Target, a DUF1922 domain-containing protein from a Euryarchaeota archaeon (possibly a single domain of it): MSRYGLVLCPFCATPLAADLRKKSMTCVCGKSIDLLRLKPRFTSDSPSEVAEAVAQAKVQTTEGKMMKPSMSKPRSRIGRMALRAREIKDTRERLTYIALELTRLKGEFGVEELAKVHELLGKETPSDMLVMMRENGIVFESGKGKYRSV

Starting design, a minibinder of 94 residues: SNLQKAQIIEMILDDLAEKMGHHPQALKGMKEVYEDRVAEIRNSKDPKHGGKGKKELIRKAEKRYEKNVKRKLQQMKDLVLKHMRDIIKTINRP

The predicted pose of the binder on its target:
Amino acid sequence: MSRYGLVLCPFCATPLAADLRKKSMTCVCGKSIDLLRLKPRFTSDSPSEVAEAVAQAKVQTTEGKMMKPSMSKPRSRIGRMALRAREIKDTRERLTYIALELTRLKGEFGVEELAKVHELLGKETPSDMLVMMRENGIVFESGKGKYRSV
Amino acid sequence: SNLQKAQIIEMILDDLAEKMGHHPQALKGMKEVYEDRVAEIRNSKDPKHGGKGKKELIRKAEKRYEKNVKRKLQQMKDLVLKHMRDIIKTINRP
Repeated sequence: MSRYGLVLCPFCATPLAADLRKKSMTCVCGKSIDLLRLKPRFTSDSPSEVAEAVAQAKVQTTEGKMMKPSMSKPRSRIGRMALRAREIKDTRERLTYIALELTRLKGEFGVEELAKVHELLGKETPSDMLVMMRENGIVFESGKGKYRSV
Repeated sequence: SNLQKAQIIEMILDDLAEKMGHHPQALKGMKEVYEDRVAEIRNSKDPKHGGKGKKELIRKAEKRYEKNVKRKLQQMKDLVLKHMRDIIKTINRP
């Protein structure tokens, strides 16, 4: 799950940029917002992308268009990510994408997660992928045998 | 609002601080891979790896490591510059 998101204040409907790792935030209206109860309308690991989404939402509310919370939960799979990774021709770029997506899906990963990617990708072995990721500075060790994308 | 701008700038700075913490740890991993590769070459019993062959392989491993470190340092510089540009853009929003 991405760290940042566009939320709407439940008290004044103002579009806000939120750090979704926090339990709450203060709206410009002064009210404290429970982020655990809200579903974000848009999420990203880039705070500037969320800032753009907030700006766009403010333009749309001026035009009378409302954005409303969604009840659906996001779904993602290592298999679908691996198929998209297969289309990336440059090896360093492909490994960067894999590390980023595994970090987003699992928080941290190791050879076991890379083995699942390898089953569909069919290129570098899981161990070779990890060595290449480390050698190129794509990942860091976040625990014993566990890694995260930078 | 200026309050929202301040909140967004704080988010950008927090994001930069977290990501900058990851790159030194990645550099440590890069050094470990390089050192393991050099040790593997030095301990090789492959007949094709005579003294001069090992020296050349170690030199190539060192050159690859230096290239990767230079790339990582440039990535760190680019990361800072990107976050600074995003802060300036936020300040300048109407």

The binder's first helix runs from target Val28, past Tyr4 and Pro47 and a basic cluster of Arg3, Arg21 and Arg148, to Phe140 and the Arg134–Gly137 segment. Its second helix meets that same segment, along with target Arg92, Ser48 and Glu52. All structures and binding effects here are predictions and may be mistaken. Each variant changes binder residues and is compared with the baseline, the best design up to that point.

Gly29Lys/Arg71Tyr is expected to be a much weaker binder than the starting design. Both positions lose their original character: Gly29 only grazes target Arg134, while Arg71 lies against target Arg92, despite their like charges, and hydrogen-bonds to target Asn136. Lysine could add bulk and positive charge beside Arg134, but the variant has no reliable pose in which to check this.

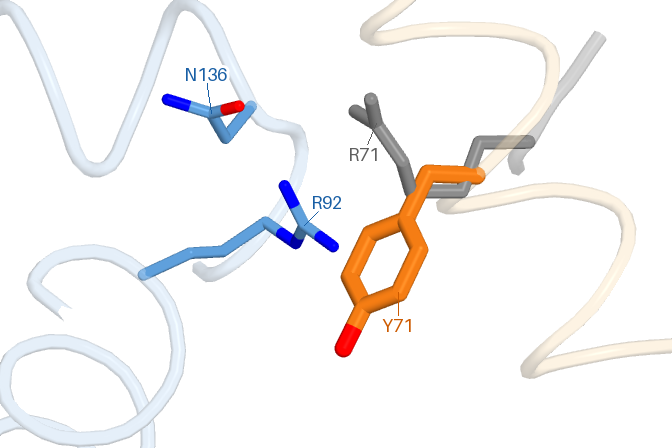
Arg71Tyr near target Arg92 and Asn136, superposed on the baseline pose, with the old side chain gray, the new one orange and target residues blue. These views use one predicted model apiece and draw its polar contacts as dashes; some don't hold up in repeat predictions, and the text doesn't count them.

With Gly29Asn/Val33Ile/Asn68Gln/Arg93Gln, computed binding goes down sharply, and no dependable pose emerges. In the baseline, Val33 rests on target Arg134 and Glu135, and Asn68 hydrogen-bonds to the Glu135 backbone. Three of the changes enlarge side chains facing this one segment, which may crowd it. The fourth removes the charge that pairs Arg93 with target Glu52.

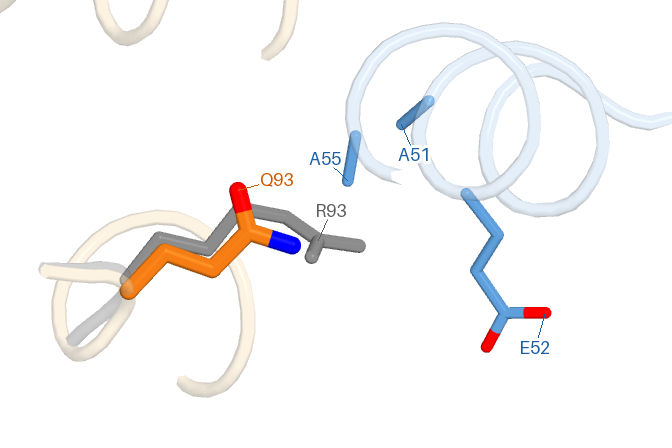
Arg93Gln with target Ala51, Glu52 and Ala55.

Ile12Met/Asn68Lys/Arg71Gln/Arg93Phe ranks worse. Met12 does not keep isoleucine's contact with target Pro47, and Phe93 cannot form the salt bridge to target Glu52. Lys68 trades the Glu135 backbone bond for one to target Asn136 and brings a positive charge near target Arg92. Gln71 now hydrogen-bonds to Arg92, but the new bonds apparently do not offset the losses.

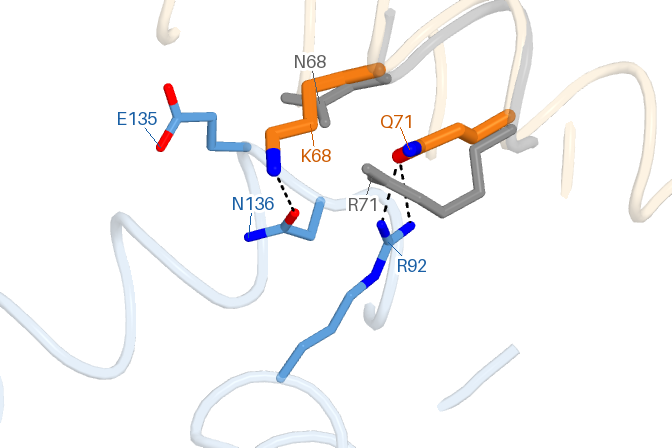
Asn68Lys and Arg71Gln with target Arg92, Glu135 and Asn136.

Gln4Gly/Glu18Arg/Gly29Met/Lys82Arg is a far poorer predicted binder and cannot be placed on the target with confidence. Glycine removes a side chain that lies on target Val28 and hydrogen-bonds to target Lys58 and the Pro15 backbone. Arginine at 18 replaces salt bridges to target Arg3, Arg21 and Arg148 with likely repulsion. Position 29 is enlarged again, so several causes are plausible; Lys82 had only brushed target Ser48.

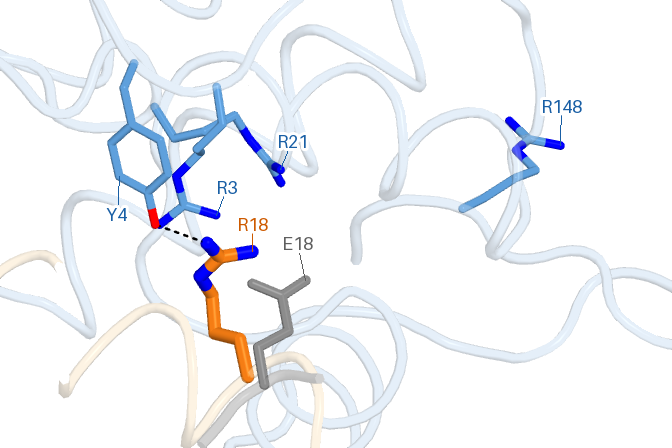
Glu18Arg with target Arg3, Tyr4, Arg21 and Arg148.

Predicted affinity falls with Glu18Leu/Glu32Lys/Arg64Lys/Lys82Arg. Leu18 still touches target Arg3 but forms no salt bridges, and Lys32 gives up the one Glu32 made with target Arg134. Lys64 keeps the ion pair with target Glu135, Arg82 makes no lasting contact, and binder Lys19 gains a hydrogen bond to the backbone of target Asp45. The loss of acidic partners for the target's arginines is the likeliest explanation.

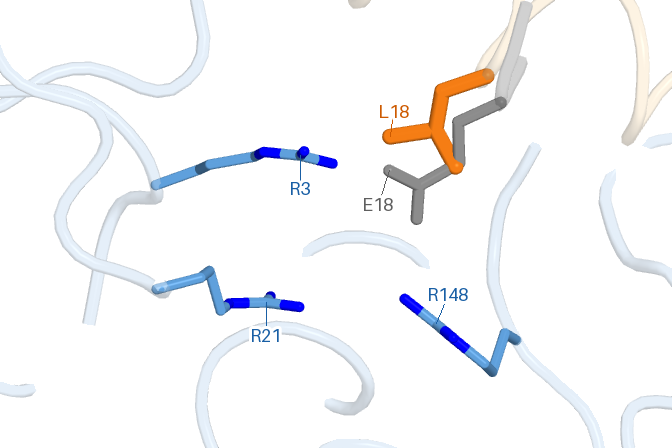
Glu18Leu with target Arg3, Arg21 and Arg148.

Leu3Ile/Glu18Lys/Arg64Ile/Lys89Val ranks far worse, without a credible pose. Lysine at 18 would again face the basic cluster with a like charge. The hydrophobic residues at 64 and 89 cannot form the baseline's salt bridges to target Glu135 and Glu52, and Leu3Ile reshapes a contact with target Val28. The combined loss of charge complementarity probably matters most.

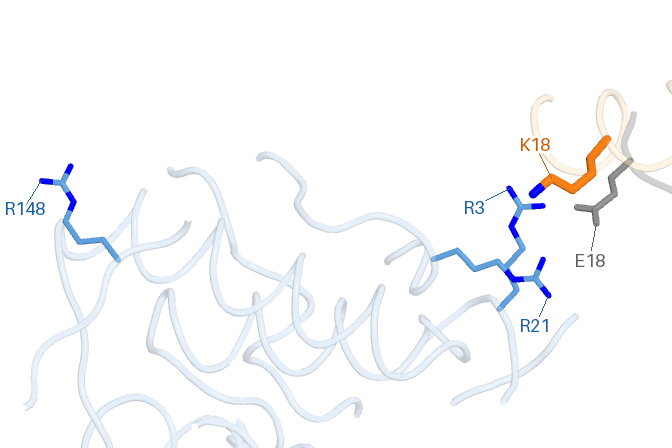
Glu18Lys with target Arg3, Arg21 and Arg148.

Ile12Glu/Asp86Leu is expected to be a stronger binder and becomes the baseline. Ile12 had rested on target Pro47 and Asp86 had hydrogen-bonded to target Ser48, yet neither replacement holds a persistent contact in this model. The contacts do not explain the gain, although they suggest that neither original interaction is essential.

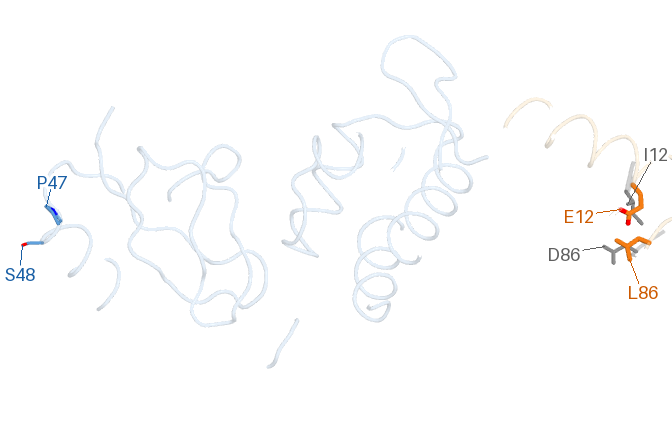
Ile12Glu and Asp86Leu with target Pro47 and Ser48.

Computed binding goes up with Pro24Leu/Glu35Leu/Lys52Leu/Thr90Val, and all four changes are carried forward. None of these positions is in steady contact with the target before or after. Elsewhere, binder His22 loses contact with target Val150, and binder Met30 with target Asn136. Any benefit is presumably indirect: replacing a proline could steady the first helix, for example, but no single change can be credited.

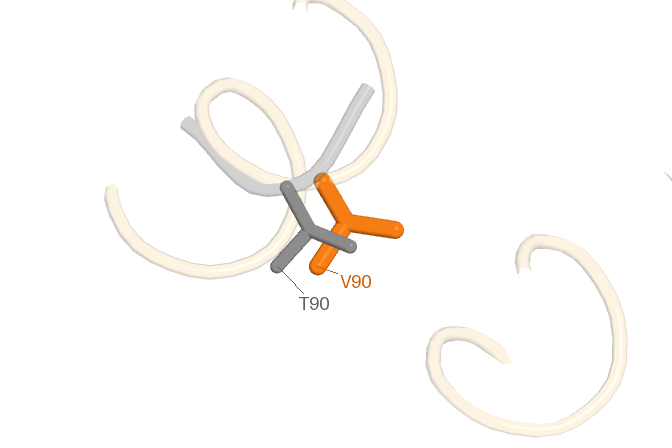
Thr90Val, with the earlier binder superposed on the variant's pose and no target residue close enough to draw.

Ala26Leu/Gly29Ala/Val33Arg is a much poorer predicted binder, for which no pose is trustworthy. All three positions lie on one face of the first helix, with Ala26 against target Gly137, Gly29 by target Arg134, and Val33 on Arg134 and Glu135. Small side chains let a helix approach the target backbone closely, and enlarging them may prevent that. Every replacement of Gly29 so far accompanies a large predicted loss, though always alongside other changes.

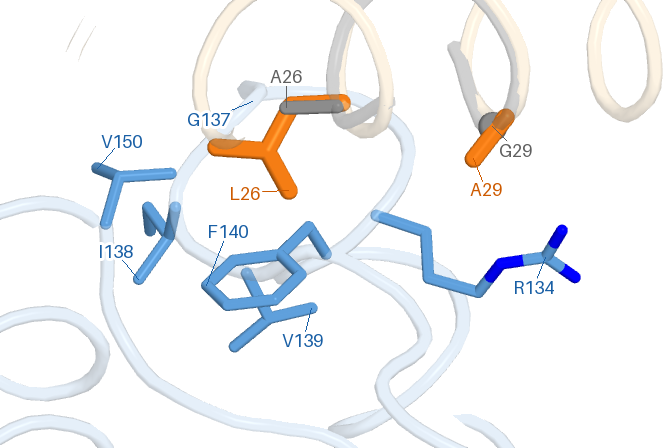
Ala26Leu and Gly29Ala, superposed on the baseline pose, near target Arg134, Gly137, Phe140 and Val150.

With Ala26Met/Arg71Tyr, predicted affinity falls steeply. Met26 extends beyond target Gly137 to Ile138, Val139, Phe140, Ser149 and Val150, whereas Tyr71 scarcely reaches target Arg92 and lacks arginine's bond to target Asn136. Binder His22 replaces His23 on target Val150, and binder Asn68 gains a hydrogen bond to Arg92. Methionine's wider contact may therefore reflect a disturbed fit, although the tyrosine could equally be responsible.

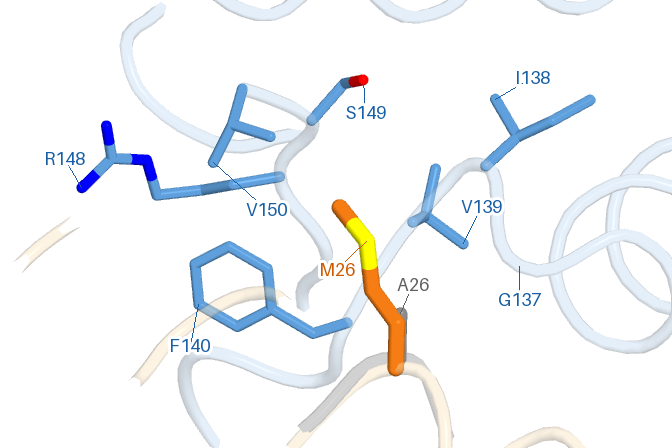
Ala26Met with target Gly137–Phe140 and Arg148–Val150, the baseline binder superposed on the variant's pose.

Gly21Asn/Tyr65His/Leu86Asp ranks better and is the new baseline. Returning to aspartate at 86 restores the hydrogen bond to target Ser48, and binder Met30 regains its contact with target Asn136. Positions 21 and 65 make no lasting target contact in either form. The restored bond may help, but leucine at 86 was also part of an improved variant, so the preference at this position remains uncertain.

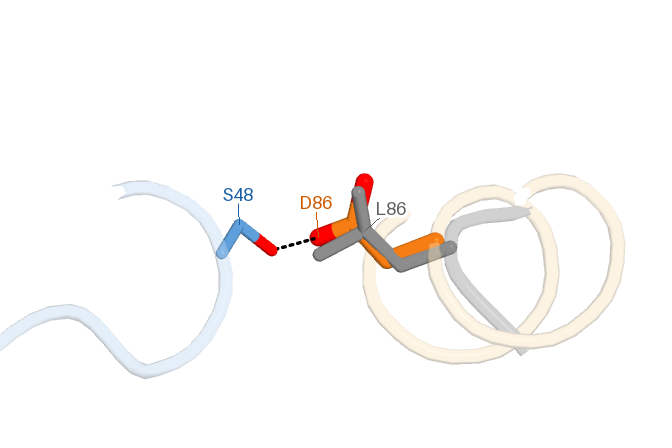
Leu86Asp with target Ser48, the earlier binder superposed on the variant's pose.

For Gln7Ala/Val33Lys, computed binding goes down greatly and the pose becomes unreliable. Alanine cannot make Gln7's hydrogen bond to the backbone of target Thr26. Lysine puts a long, charged chain where valine fits against target Arg134 and Glu135. Isoleucine and arginine at 33 also appeared in much poorer variants, which is consistent with limited room there.

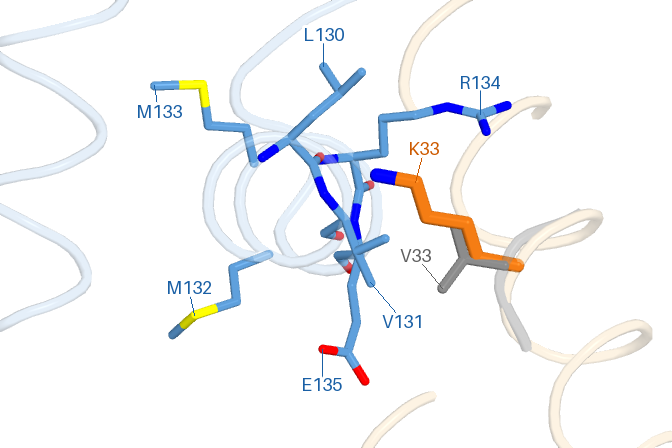
Val33Lys, superposed on the baseline pose, beside target Leu130–Glu135.

Glu12Ala/Ala26Met/Met30Phe/Arg71Gln is expected to be a far weaker binder and yields no convincing pose. In the current baseline, Glu12 hydrogen-bonds to target Ser48, which alanine cannot do. Met30 lies on target Asn136 and Gly137, so a rigid ring there, together with a larger residue at 26, may overfill the space around Gly137. Glutamine also shortens the side chain that lies against target Arg92.

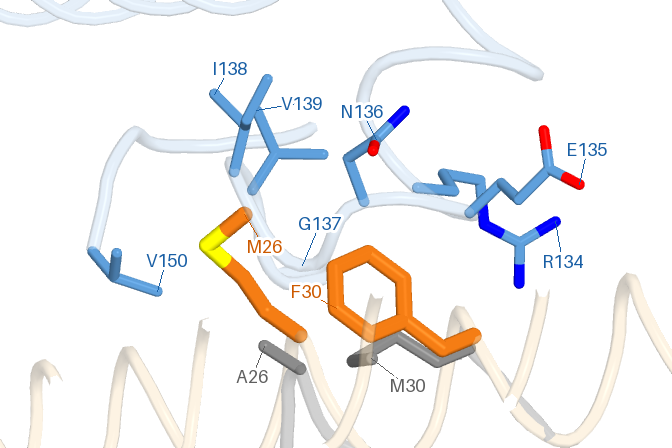
Met30Phe and Ala26Met, superposed on the baseline pose, near target Arg134–Val139 and Val150.

Asp15Ala/Arg93Phe ranks about the same, and the baseline is kept. Asp15 hydrogen-bonds to target Tyr4 and touches Tyr4 and Pro47, while Arg93 pairs with target Glu52; neither replacement maintains a target contact. These interactions seem dispensable, unless the effects of the two changes cancel. This also suggests that the earlier losses involving Arg93 arose mainly from the accompanying changes.

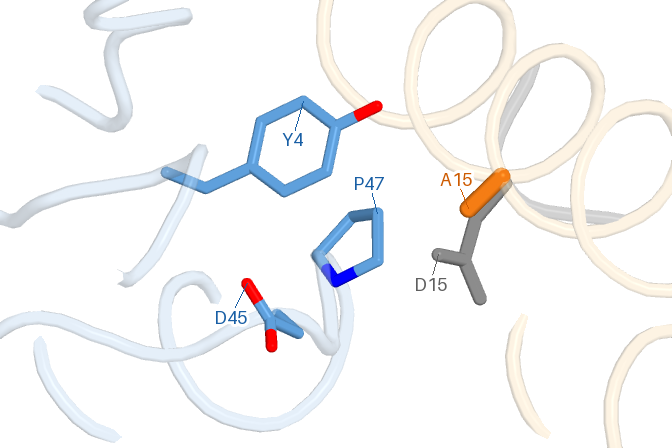
Asp15Ala with target Tyr4, Asp45 and Pro47.

Predicted affinity falls markedly with Asn68Trp/Asp86Pro, and the binder's placement is uncertain. Tryptophan sets a large ring where a small amide bonds to the backbone of target Glu135. Proline removes the hydrogen bond to target Ser48 and may distort the second helix. Since leucine was tolerated at 86, loss of that bond alone is an unlikely cause.

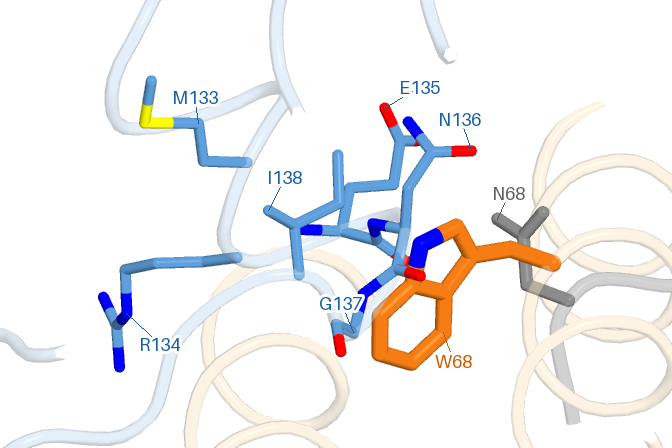
Asn68Trp, superposed on the baseline pose, beside target Met133–Ile138.

The best design carries Ile12Glu/Gly21Asn/Pro24Leu/Glu35Leu/Lys52Leu/Tyr65His/Thr90Val. It ranks far better than the start and has a confidently predicted interface, although Glu12 is the only changed residue in steady contact with the target.

Final design: SNLQKAQIIEMELDDLAEKMNHHLQALKGMKEVYLDRVAEIRNSKDPKHGGLGKKELIRKAEKRHEKNVKRKLQQMKDLVLKHMRDIIKVINRP

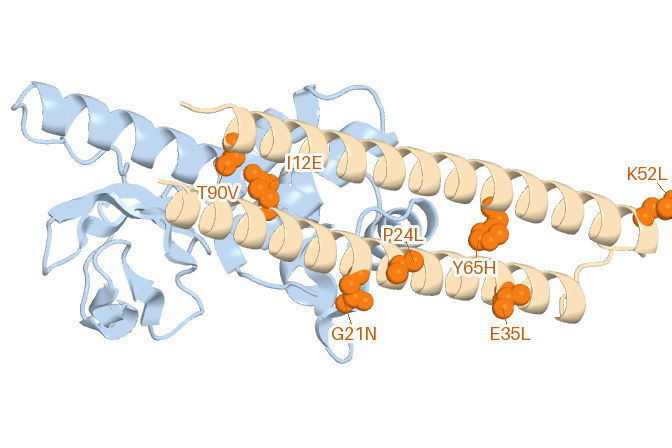
The final complex, with the target pale blue, the binder pale orange and side chains that differ from the start shown as orange spheres.

The predictions favor a close fit against target Arg134–Gly137: small Ala26 and Gly29, compact Val33, flexible Met30, and Asn68 bonded to the target backbone. They also favor matched charges, with Glu18 facing the target's arginine cluster, Glu32 facing target Arg134, and a basic residue at 64 facing target Glu135. The better designs all retain Gln4 and Gln7 for hydrogen bonds to the target backbone, and Arg71 against target Arg92. Binder positions 12, 15, 86 and 93 appear more tolerant, and some gains may come from outside the interface. Because every variant combines changes, these preferences are inferences. They argue against added bulk at 26, 29, 30, 33 and 68, positive charge at 18 or 32, tyrosine at 71, and proline at 86.